# Mutations in a nanobody designed against a hemerythrin-like protein

The starting design was a nanobody (VHH) modelled against a helical face and adjoining loops of a hemerythrin-like domain-containing protein from Rhodocyclales. All structures and effects on binding were computed from structure predictions, not measured.

Target sequence: MQWQPSYALGIDEIDQQHQKLLTHAAEIIGAIQQEQSWSDIYYLIEALRKFASFHFQFEEALMRMFGYPEHDGHARSHESFFTRLAALDRQAIHKLEINVVQMLTDWVMNHILCSDRDYGEYLKRIPGISLRTGRA

Starting nanobody: QVQLQESGGGLVQAGGSLRLSCAASGRTFSIFAMAWFRQTPGKEREFVAAILLDNGFTLYADSVKGRLTISRGNAKNTVSLQMNVLKPDDTAVYYCAAKEEGRPGLYDYWGQGTQVTVSS

This is the structural model for those sequences.
């Protein structure tokens, strides 16, 4: 999985977070394919979980602040990701199940390319919008 | 329903500072976000800054980054906008806005606005 310019929504802060999300997923997939230790893979999964939590909280805050109509459905999609991620355990990774790699790839790509497209277009209609968090 | 009252506008020289305040009154229990917008004659009202009242999360328009700071005030449902290093381009009517929980669309309540004028 590699970032491509066509993945951009056109909102710098969101696009930077999407690039990091994709990098986290790619690190896990690479570690599985290289047969790295379970403790290394587990550490990478926890890093993805922490970053995804931050990223989804940022998106949900934007949706609330600007009244995006599909906020609740989007938030449920975010919760579904954590449920699926929590199901990744030592035995699933140890068996080298193709579904783990496919699940991460499909979910991350669908999030970036499909689910966030509509909300990205909604936000871009706000005059003066070019978002920056209070975390300089 | 909800009334918003801005204060703190005025005339200031370039490079100077100004602090705007906004207080929400009335049926405010469902207000969860407050924001500042600004408008110059002949242009659309543009976003400046917003804050979530429950956790203090803030967002800023790129055009004001590093110079303007939104914060929650000491009184409940009060926000302020600290404006530093002001430029003539910051001259506008500044509007306070509030967002009610569960309603789609942009901000639900608006103040009457306060004029900020930055002289060169």
């Amino acid at each position: 999985m590699q970032w491509q310019p066509s993945y951009a929504l056109g909102i710098d802060e969101i696009d930077q977070q999407h690039q990091k999300l994709l990098t986290h997923a790619a690190e896990i997939i690479g570690a599985i394919q290289q047969e790295q230790s379970w403790s290394d893979i587990y550490y990478l999964i926890e890093a993805l979980r922490k970053f995804a939590s931050f990223h989804f909280q940022f998106e949900e805050a934007l949706m609330r602040m600007f009244g995006y109509p599909e906020h609740d459905g989007h938030a449920r999609s975010h919760e579904s990701f954590f449920t699926r991620l929590a199901a990744l355990d030592r035995q699933a990774i140890h068996k080298l199940e193709i579904n783990v790699v496919q699940m991460l790839t499909d979910w991350v790509m669908n999030h970036i390319l499909c689910s966030d497209r509509d909300y990205g277009e909604y936000l871009k209609r706000i005059p003066g919008i070019s978002l920056r968090t209070g975390r300089a | 329903q909800v009334q918003l009252q801005e204060s703190g506008g005025g005339l200031v020289q370039a490079g100077g500072s100004l602090r705007l305040s906004c207080a929400a009154s009335g049926r405010t229990f469902s207000i969860f976000a407050m924001a500042w917008f600004r408008q110059t004659p002949g242009k659309e009202r543009e976003f400046v800054a917003a804050i979530l009242l429950d956790n203090g999360f803030t967002l800023y328009a790129d055009s004001v980054k590093g110079r303007l700071t939104i914060s929650r005030g000491n009184a409940k449902n009060t926000v302020s906008l600290q404006m530093n290093v002001l430029k003539p381009d910051d001259t506008a009517v500044y509007y306070c806005a509030a967002k009610e929980e569960g309603r789609p669309g942009l901000y639900d309540y608006w103040g009457q606005g306060t004029q900020v004028t930055v002289s060169s």

Residues were numbered sequentially along each chain, not by an antibody convention. In the binder's CDR2, Leu52, Phe57 and Leu59 covered a hydrophobic patch formed by target Phe58, Ala61, Leu62, Met65 and Phe66. Beside it, target Arg64 lay against Phe32 of CDR1 and formed a salt bridge with Asp54 of CDR2. CDR3 reached target Met65, Phe66 and Ile126. The framework also took part: binder Phe47 rested on target Phe66 and Ile129 and shared a backbone hydrogen bond with target Pro127.

Each mutant was made from, and compared with, the best design up to that point, called the parent sequence.

## 1. L52F+G105E

Binder Leu52 lay against target Ala61 and Met65, while Gly105 in CDR3 grazed target Phe66, Gly67 and Tyr122. The pair was computed to be unfavorable and was discarded. No reliable pose emerged, so the added bulk, the new charge or both may have been responsible.

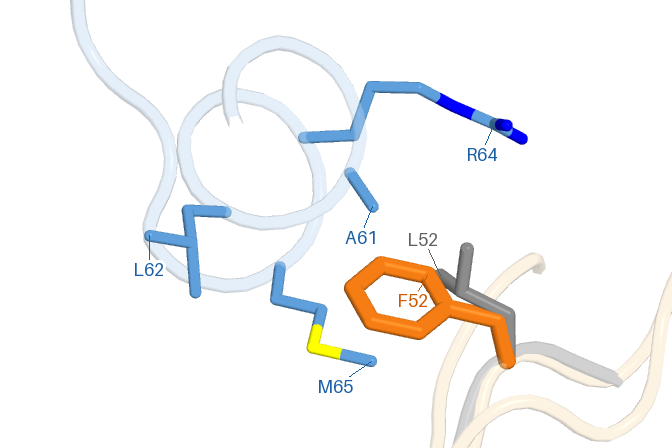
L52F laid onto the parent's pose, with the old side chain gray, the new one orange, and target Ala61, Leu62, Arg64 and Met65 blue. Dashes in these pictures mark polar contacts in a single prediction; the text follows the consensus of the predictions, so the two can differ.

## 2. L59I+G105Y

Binder Leu59 contacted target Phe58, Leu62 and Phe66, whereas binder Gly105 only skimmed the surface. The computed effect was neutral, and the parent sequence was kept. Ile59 traded target Phe66 for Ala61 and Met65, and Tyr105 lay against target Tyr122 with a backbone hydrogen bond to it. These new contacts brought no evident net gain.

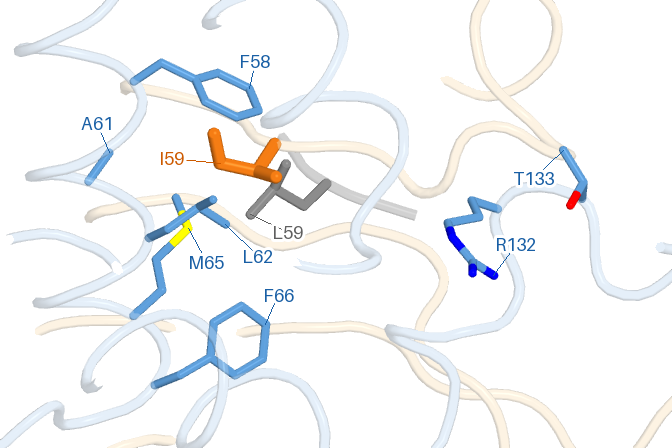
L59I among target Phe58, Ala61, Leu62, Met65 and Phe66.

## 3. P104L+G105R

Both mutations fell in CDR3, where Pro104 and Gly105 made only glancing contact around target Gly67. This mutant was computed to be unfavorable and was dropped. It could not be placed with confidence. Proline and glycine often set the shape of a turn, so replacing both may have disturbed the loop.

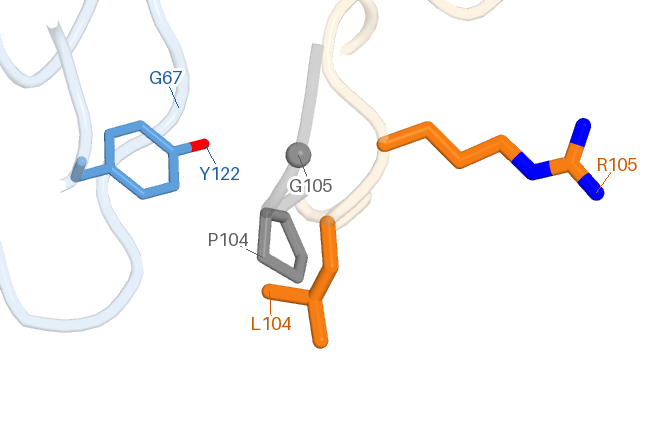
P104L+G105R near target Gly67 and Tyr122.

## 4. F57L+Y107F

Binder Phe57 covered target Phe58 and Ala61, and binder Tyr107 touched target Phe66 while hydrogen bonding to the Met65 backbone. The combination was computed to be neutral and was not adopted. Leu57 held only target Phe58, whereas Phe107 lay against Met65 and Phe66. Target Arg64 switched its salt bridge from binder Asp54 to Glu101. The tyrosine hydroxyl appeared dispensable, although opposing effects could have cancelled.

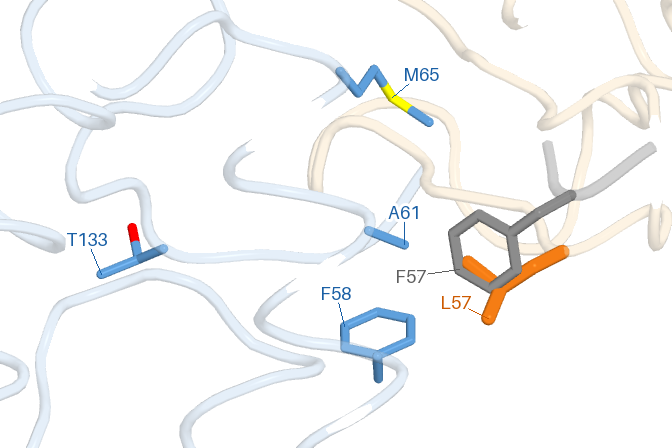
F57L beside target Phe58, Ala61, Met65 and Thr133.

## 5. A50I+P104Y

Binder Ala50 in CDR2 scarcely reached target Met65, and binder Pro104 brushed target Gly67. The computed result was unfavorable, leaving the parent sequence in place. No dependable pose was obtained. Either larger side chain might have crowded the interface.

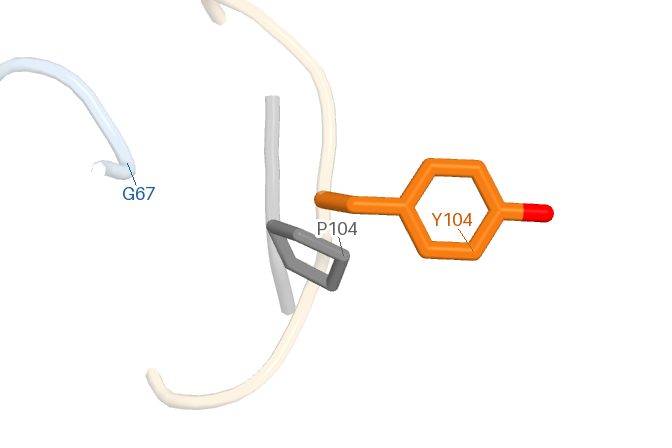
P104Y near target Gly67.

## 6. L106I+Y107F

In CDR3, Leu106 rested on target Ile126, and Tyr107 engaged target Phe66 and the Met65 backbone. The pair was computed to be favorable, and this mutant became the parent sequence. Ile106 made only light contact, Phe107 kept target Phe66 without the hydrogen bond, and binder Glu101 replaced Asp54 as the partner of target Arg64. A less polar ring may have suited this hydrophobic surface, but the contacts did not clearly explain the gain, and neither mutation was tested alone.

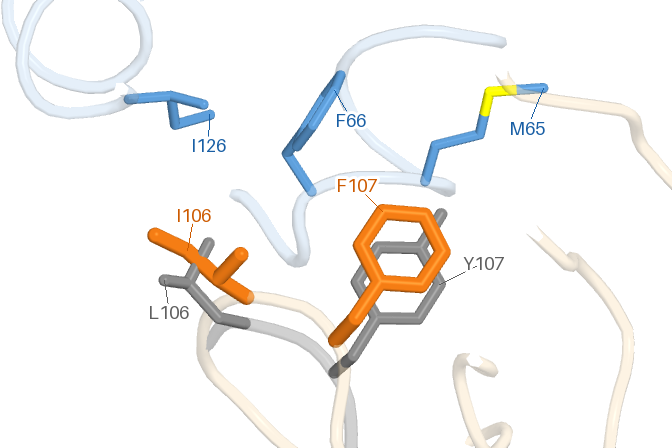
L106I+Y107F with target Met65, Phe66 and Ile126.

## 7. D54Y+T58L

In the new parent sequence, binder Asp54 had no persistent target contact, and binder Thr58 hydrogen bonded to the backbone of target Gly134. The mutant was computed to be strongly unfavorable and was rejected. Its placement was uncertain. A leucine side chain cannot form that hydrogen bond, and tyrosine removed a negative charge near target Arg64; either change could have mattered.

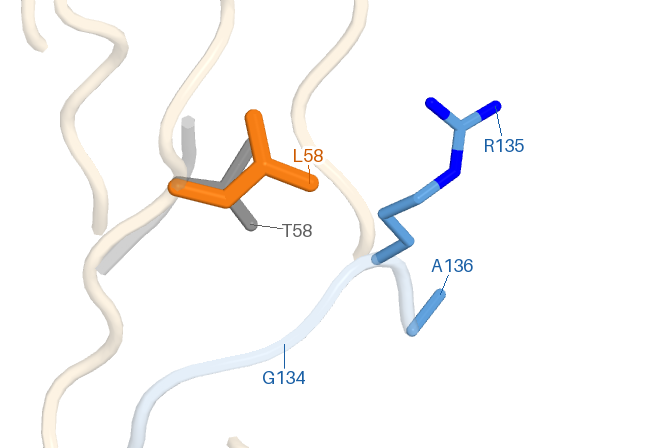
T58L laid onto the parent's pose, beside target Gly134, Arg135 and Ala136.

## 8. F32D+L52F

Binder Phe32 lay against target Arg64 and Met65, and binder Leu52 also touched Met65. Together, the mutations were computed to be unfavorable and were not kept. Although aspartate could in principle pair with target Arg64, there was no trustworthy pose to show this. The mutant shared L52F with mutant 1, which cast suspicion on a ring at that position without isolating it.

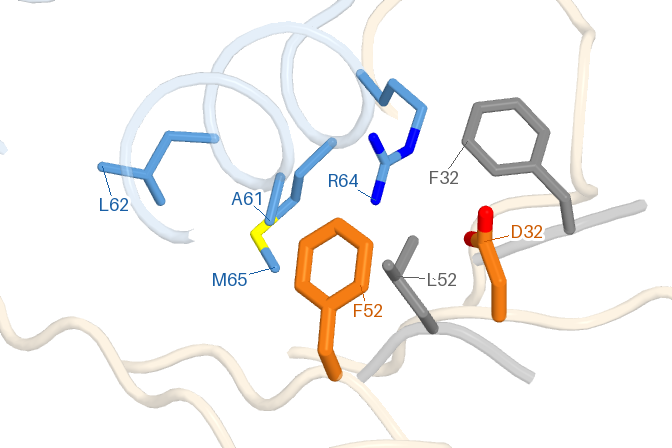
F32D+L52F facing target Ala61, Leu62, Arg64 and Met65.

## 9. L59F

Binder Leu59 sat over the hydrophobic patch, touching target Phe58, Leu62 and Met65 as well as Thr133. The mutation was computed to be favorable and was carried forward. Phe59 kept the helical contacts and, in place of Thr133, reached target Phe66 and Ile129. Binder Phe57 gained contact with target Met65, and the Arg64 salt bridge returned to binder Asp54. The larger ring probably covered the patch more fully than leucine or isoleucine could.

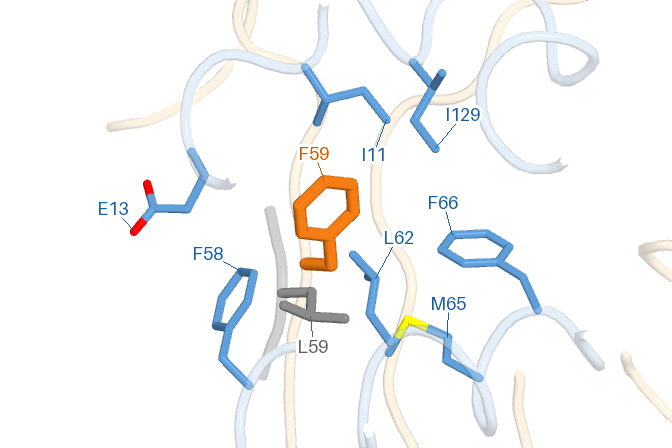
L59F among target Phe58, Leu62, Met65, Phe66 and Ile129.

## 10. K99R

Lys99, at the start of CDR3, made marginal contact with target Met65 and Gly67. Arginine here was computed to be unfavorable, so the parent sequence stood. Arg99 hydrogen bonded to the target Met65 backbone, but binder Glu44, Phe57 and Phe59 lost contact with target Pro127, Met65 and Phe66, respectively. The lost packing may have outweighed the new bond.

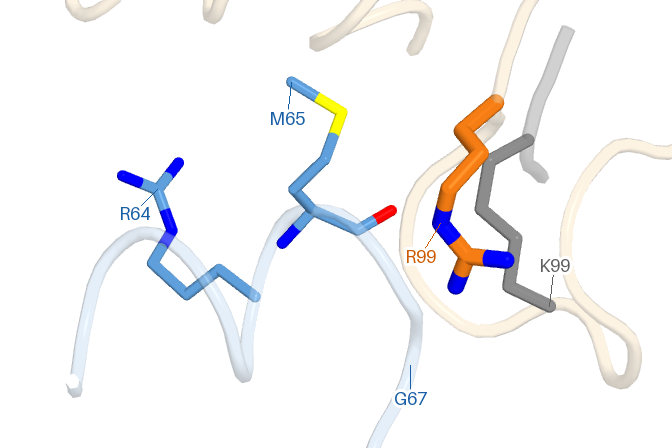
K99R beside target Arg64, Met65 and Gly67.

## 11. A50Y

Binder Ala50 now rested directly on target Met65. Its replacement was computed to be strongly unfavorable and was discarded. The complex could not be modelled confidently. Together with the earlier mutant containing A50I, this suggested that the site had room only for a small side chain.

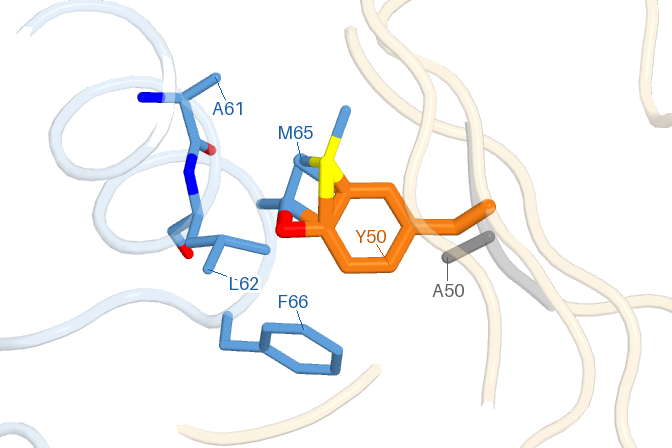
A50Y with target Ala61, Leu62, Met65 and Phe66.

## 12. T58K

In this parent sequence, binder Thr58 only grazed target Met65. The mutation was computed to be neutral and was not retained. Lys58 made no lasting target contact, and the rest of the interface was unchanged, as expected if the side chain faced solvent.

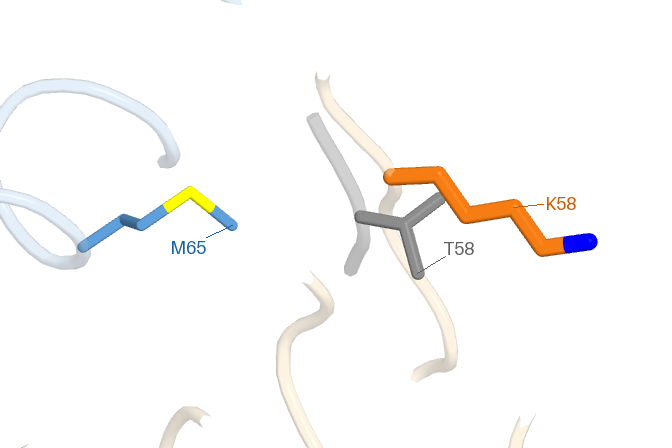
T58K near target Met65.

## 13. F32Q+K99R

Binder Phe32 leaned on target Arg64, while binder Lys99 lightly touched target Met65 and Gly67. This combination was computed to be favorable and became the parent sequence. Gln32 stayed against target Arg64. Arg99 hydrogen bonded to the backbone of target Arg64 and Met65 and contacted Phe66 and Gly67, and binder Ala33 gained target Met65. The packing losses of mutant 10 did not recur.

Since K99R alone had been unfavorable, the slimmer, more flexible glutamine may have let arginine settle against the end of the target helix, where backbone carbonyls are typically exposed. F32Q was not tested without K99R.

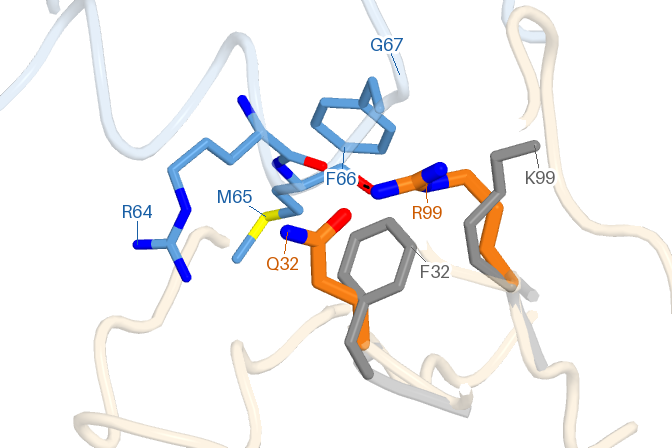
F32Q+K99R with target Arg64, Met65, Phe66 and Gly67.

## 14. L52Y

Binder Leu52 contacted target Ala61, Arg64 and Met65. Tyrosine was computed to be unfavorable, and leucine was kept. Tyr52 touched the same residues, but binder Asp54 lost its salt bridge and binder Phe57 lost target Leu62 and Met65. An aromatic ring here probably displaced its neighbors, consistent with both mutants containing L52F.

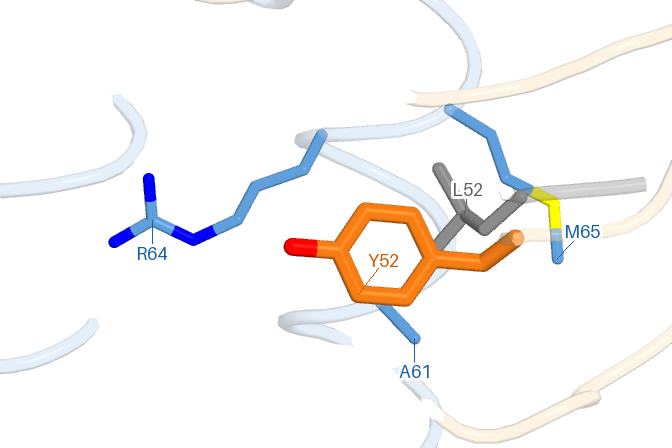
L52Y against target Ala61, Arg64 and Met65.

## 15. S30N+Q32N

In CDR1, Ser30 had no stable target contact, and Gln32 lay against target Arg64. The computed effect was neutral, and the parent sequence was unchanged. Asn30 stayed out of the interface and Asn32 hardly reached target Arg64. Binder Arg99 lost its bond to target Met65, perhaps offset by a new salt bridge between binder Glu101 and target Arg64.

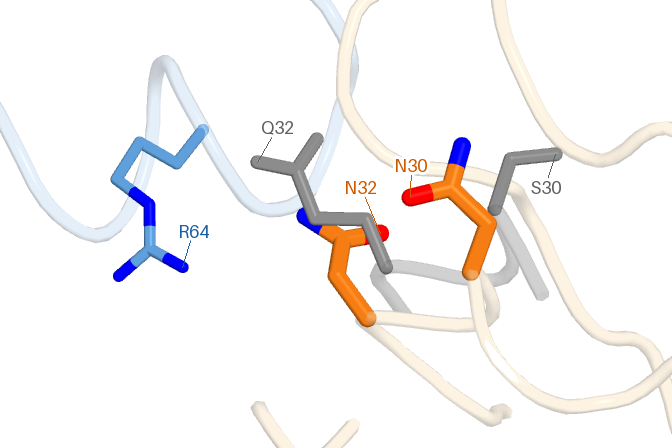
S30N+Q32N near target Arg64.

## 16. A33Q+P104F

Binder Ala33 sat against target Met65, and binder Pro104 skimmed target Gly67 and Pro69. The pair was computed to be strongly unfavorable and was rejected. Gln33 still touched target Met65 and Phe104 lay on target Pro69, but binder Gln32 lost target Arg64 and binder Phe57 lost target Leu62 and Met65. Extra bulk at either site may have shifted the binder on the central patch.

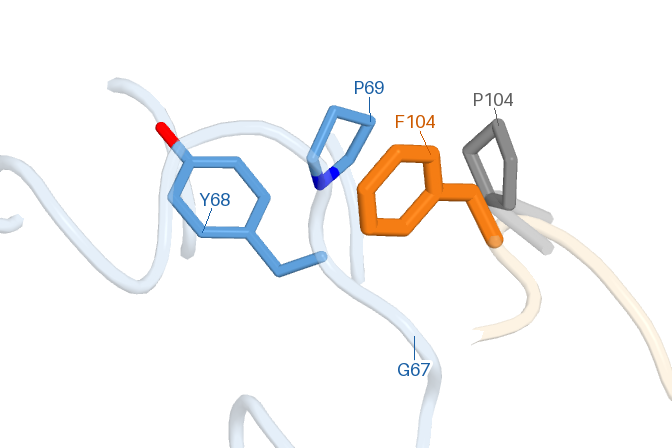
P104F beside target Gly67, Tyr68 and Pro69.

## 17. Q32N

Binder Gln32, which contacted target Arg64, was shortened by one methylene group. The mutation was computed to be neutral and was not adopted. Asn32 hydrogen bonded to the target Arg64 backbone, while binder Ala33 lost target Met65. Either amide side chain seemed acceptable here.

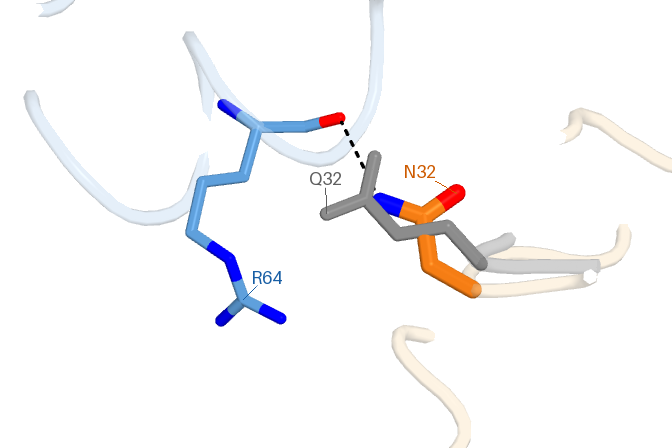
Q32N beside target Arg64.

## Final design and interface preferences

The best design was mutant 13, which carried F32Q+L59F+K99R+L106I+Y107F. It was computed to be far more favorable than the starting design, with moderate confidence in the predicted interface.

Final nanobody: QVQLQESGGGLVQAGGSLRLSCAASGRTFSIQAMAWFRQTPGKEREFVAAILLDNGFTFYADSVKGRLTISRGNAKNTVSLQMNVLKPDDTAVYYCAAREEGRPGIFDYWGQGTQVTVSS

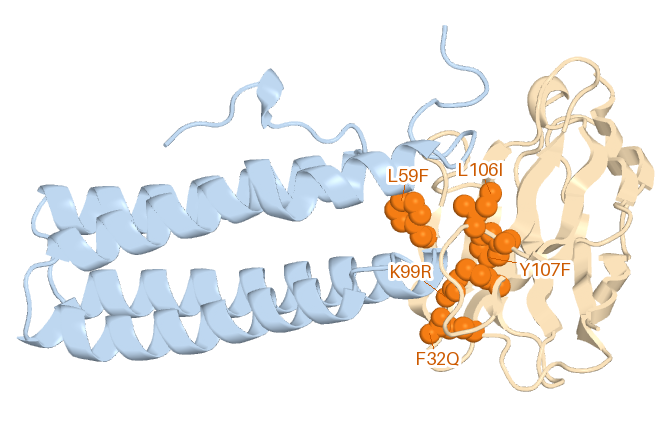
The final complex, with the target pale blue, the binder pale orange and the side chains that differ from the start as orange spheres.

The predictions favored hydrophobic coverage of target Phe58, Leu62, Met65 and Phe66, extending to Ile126 and Ile129. Binder phenylalanines at 47, 57, 59 and 107 supplied much of it, assisted by Ile106, with the clearest evidence for Phe59. At the polar rim, the favored arrangement had binder Asp54 paired with target Arg64 and binder Arg99 bonded to the target backbone, provided position 32 held glutamine or asparagine instead of phenylalanine.

Around target Met65, the predictions favored keeping alanine at binder position 50 and leucine at 52, and avoiding aromatic rings at both. They also disfavored mutants that enlarged binder Ala33, replaced Pro104, put a charge at 105 or combined D54Y+T58L, although those mutations were seen only in pairs. New contacts tended not to help when packing on the central patch was lost.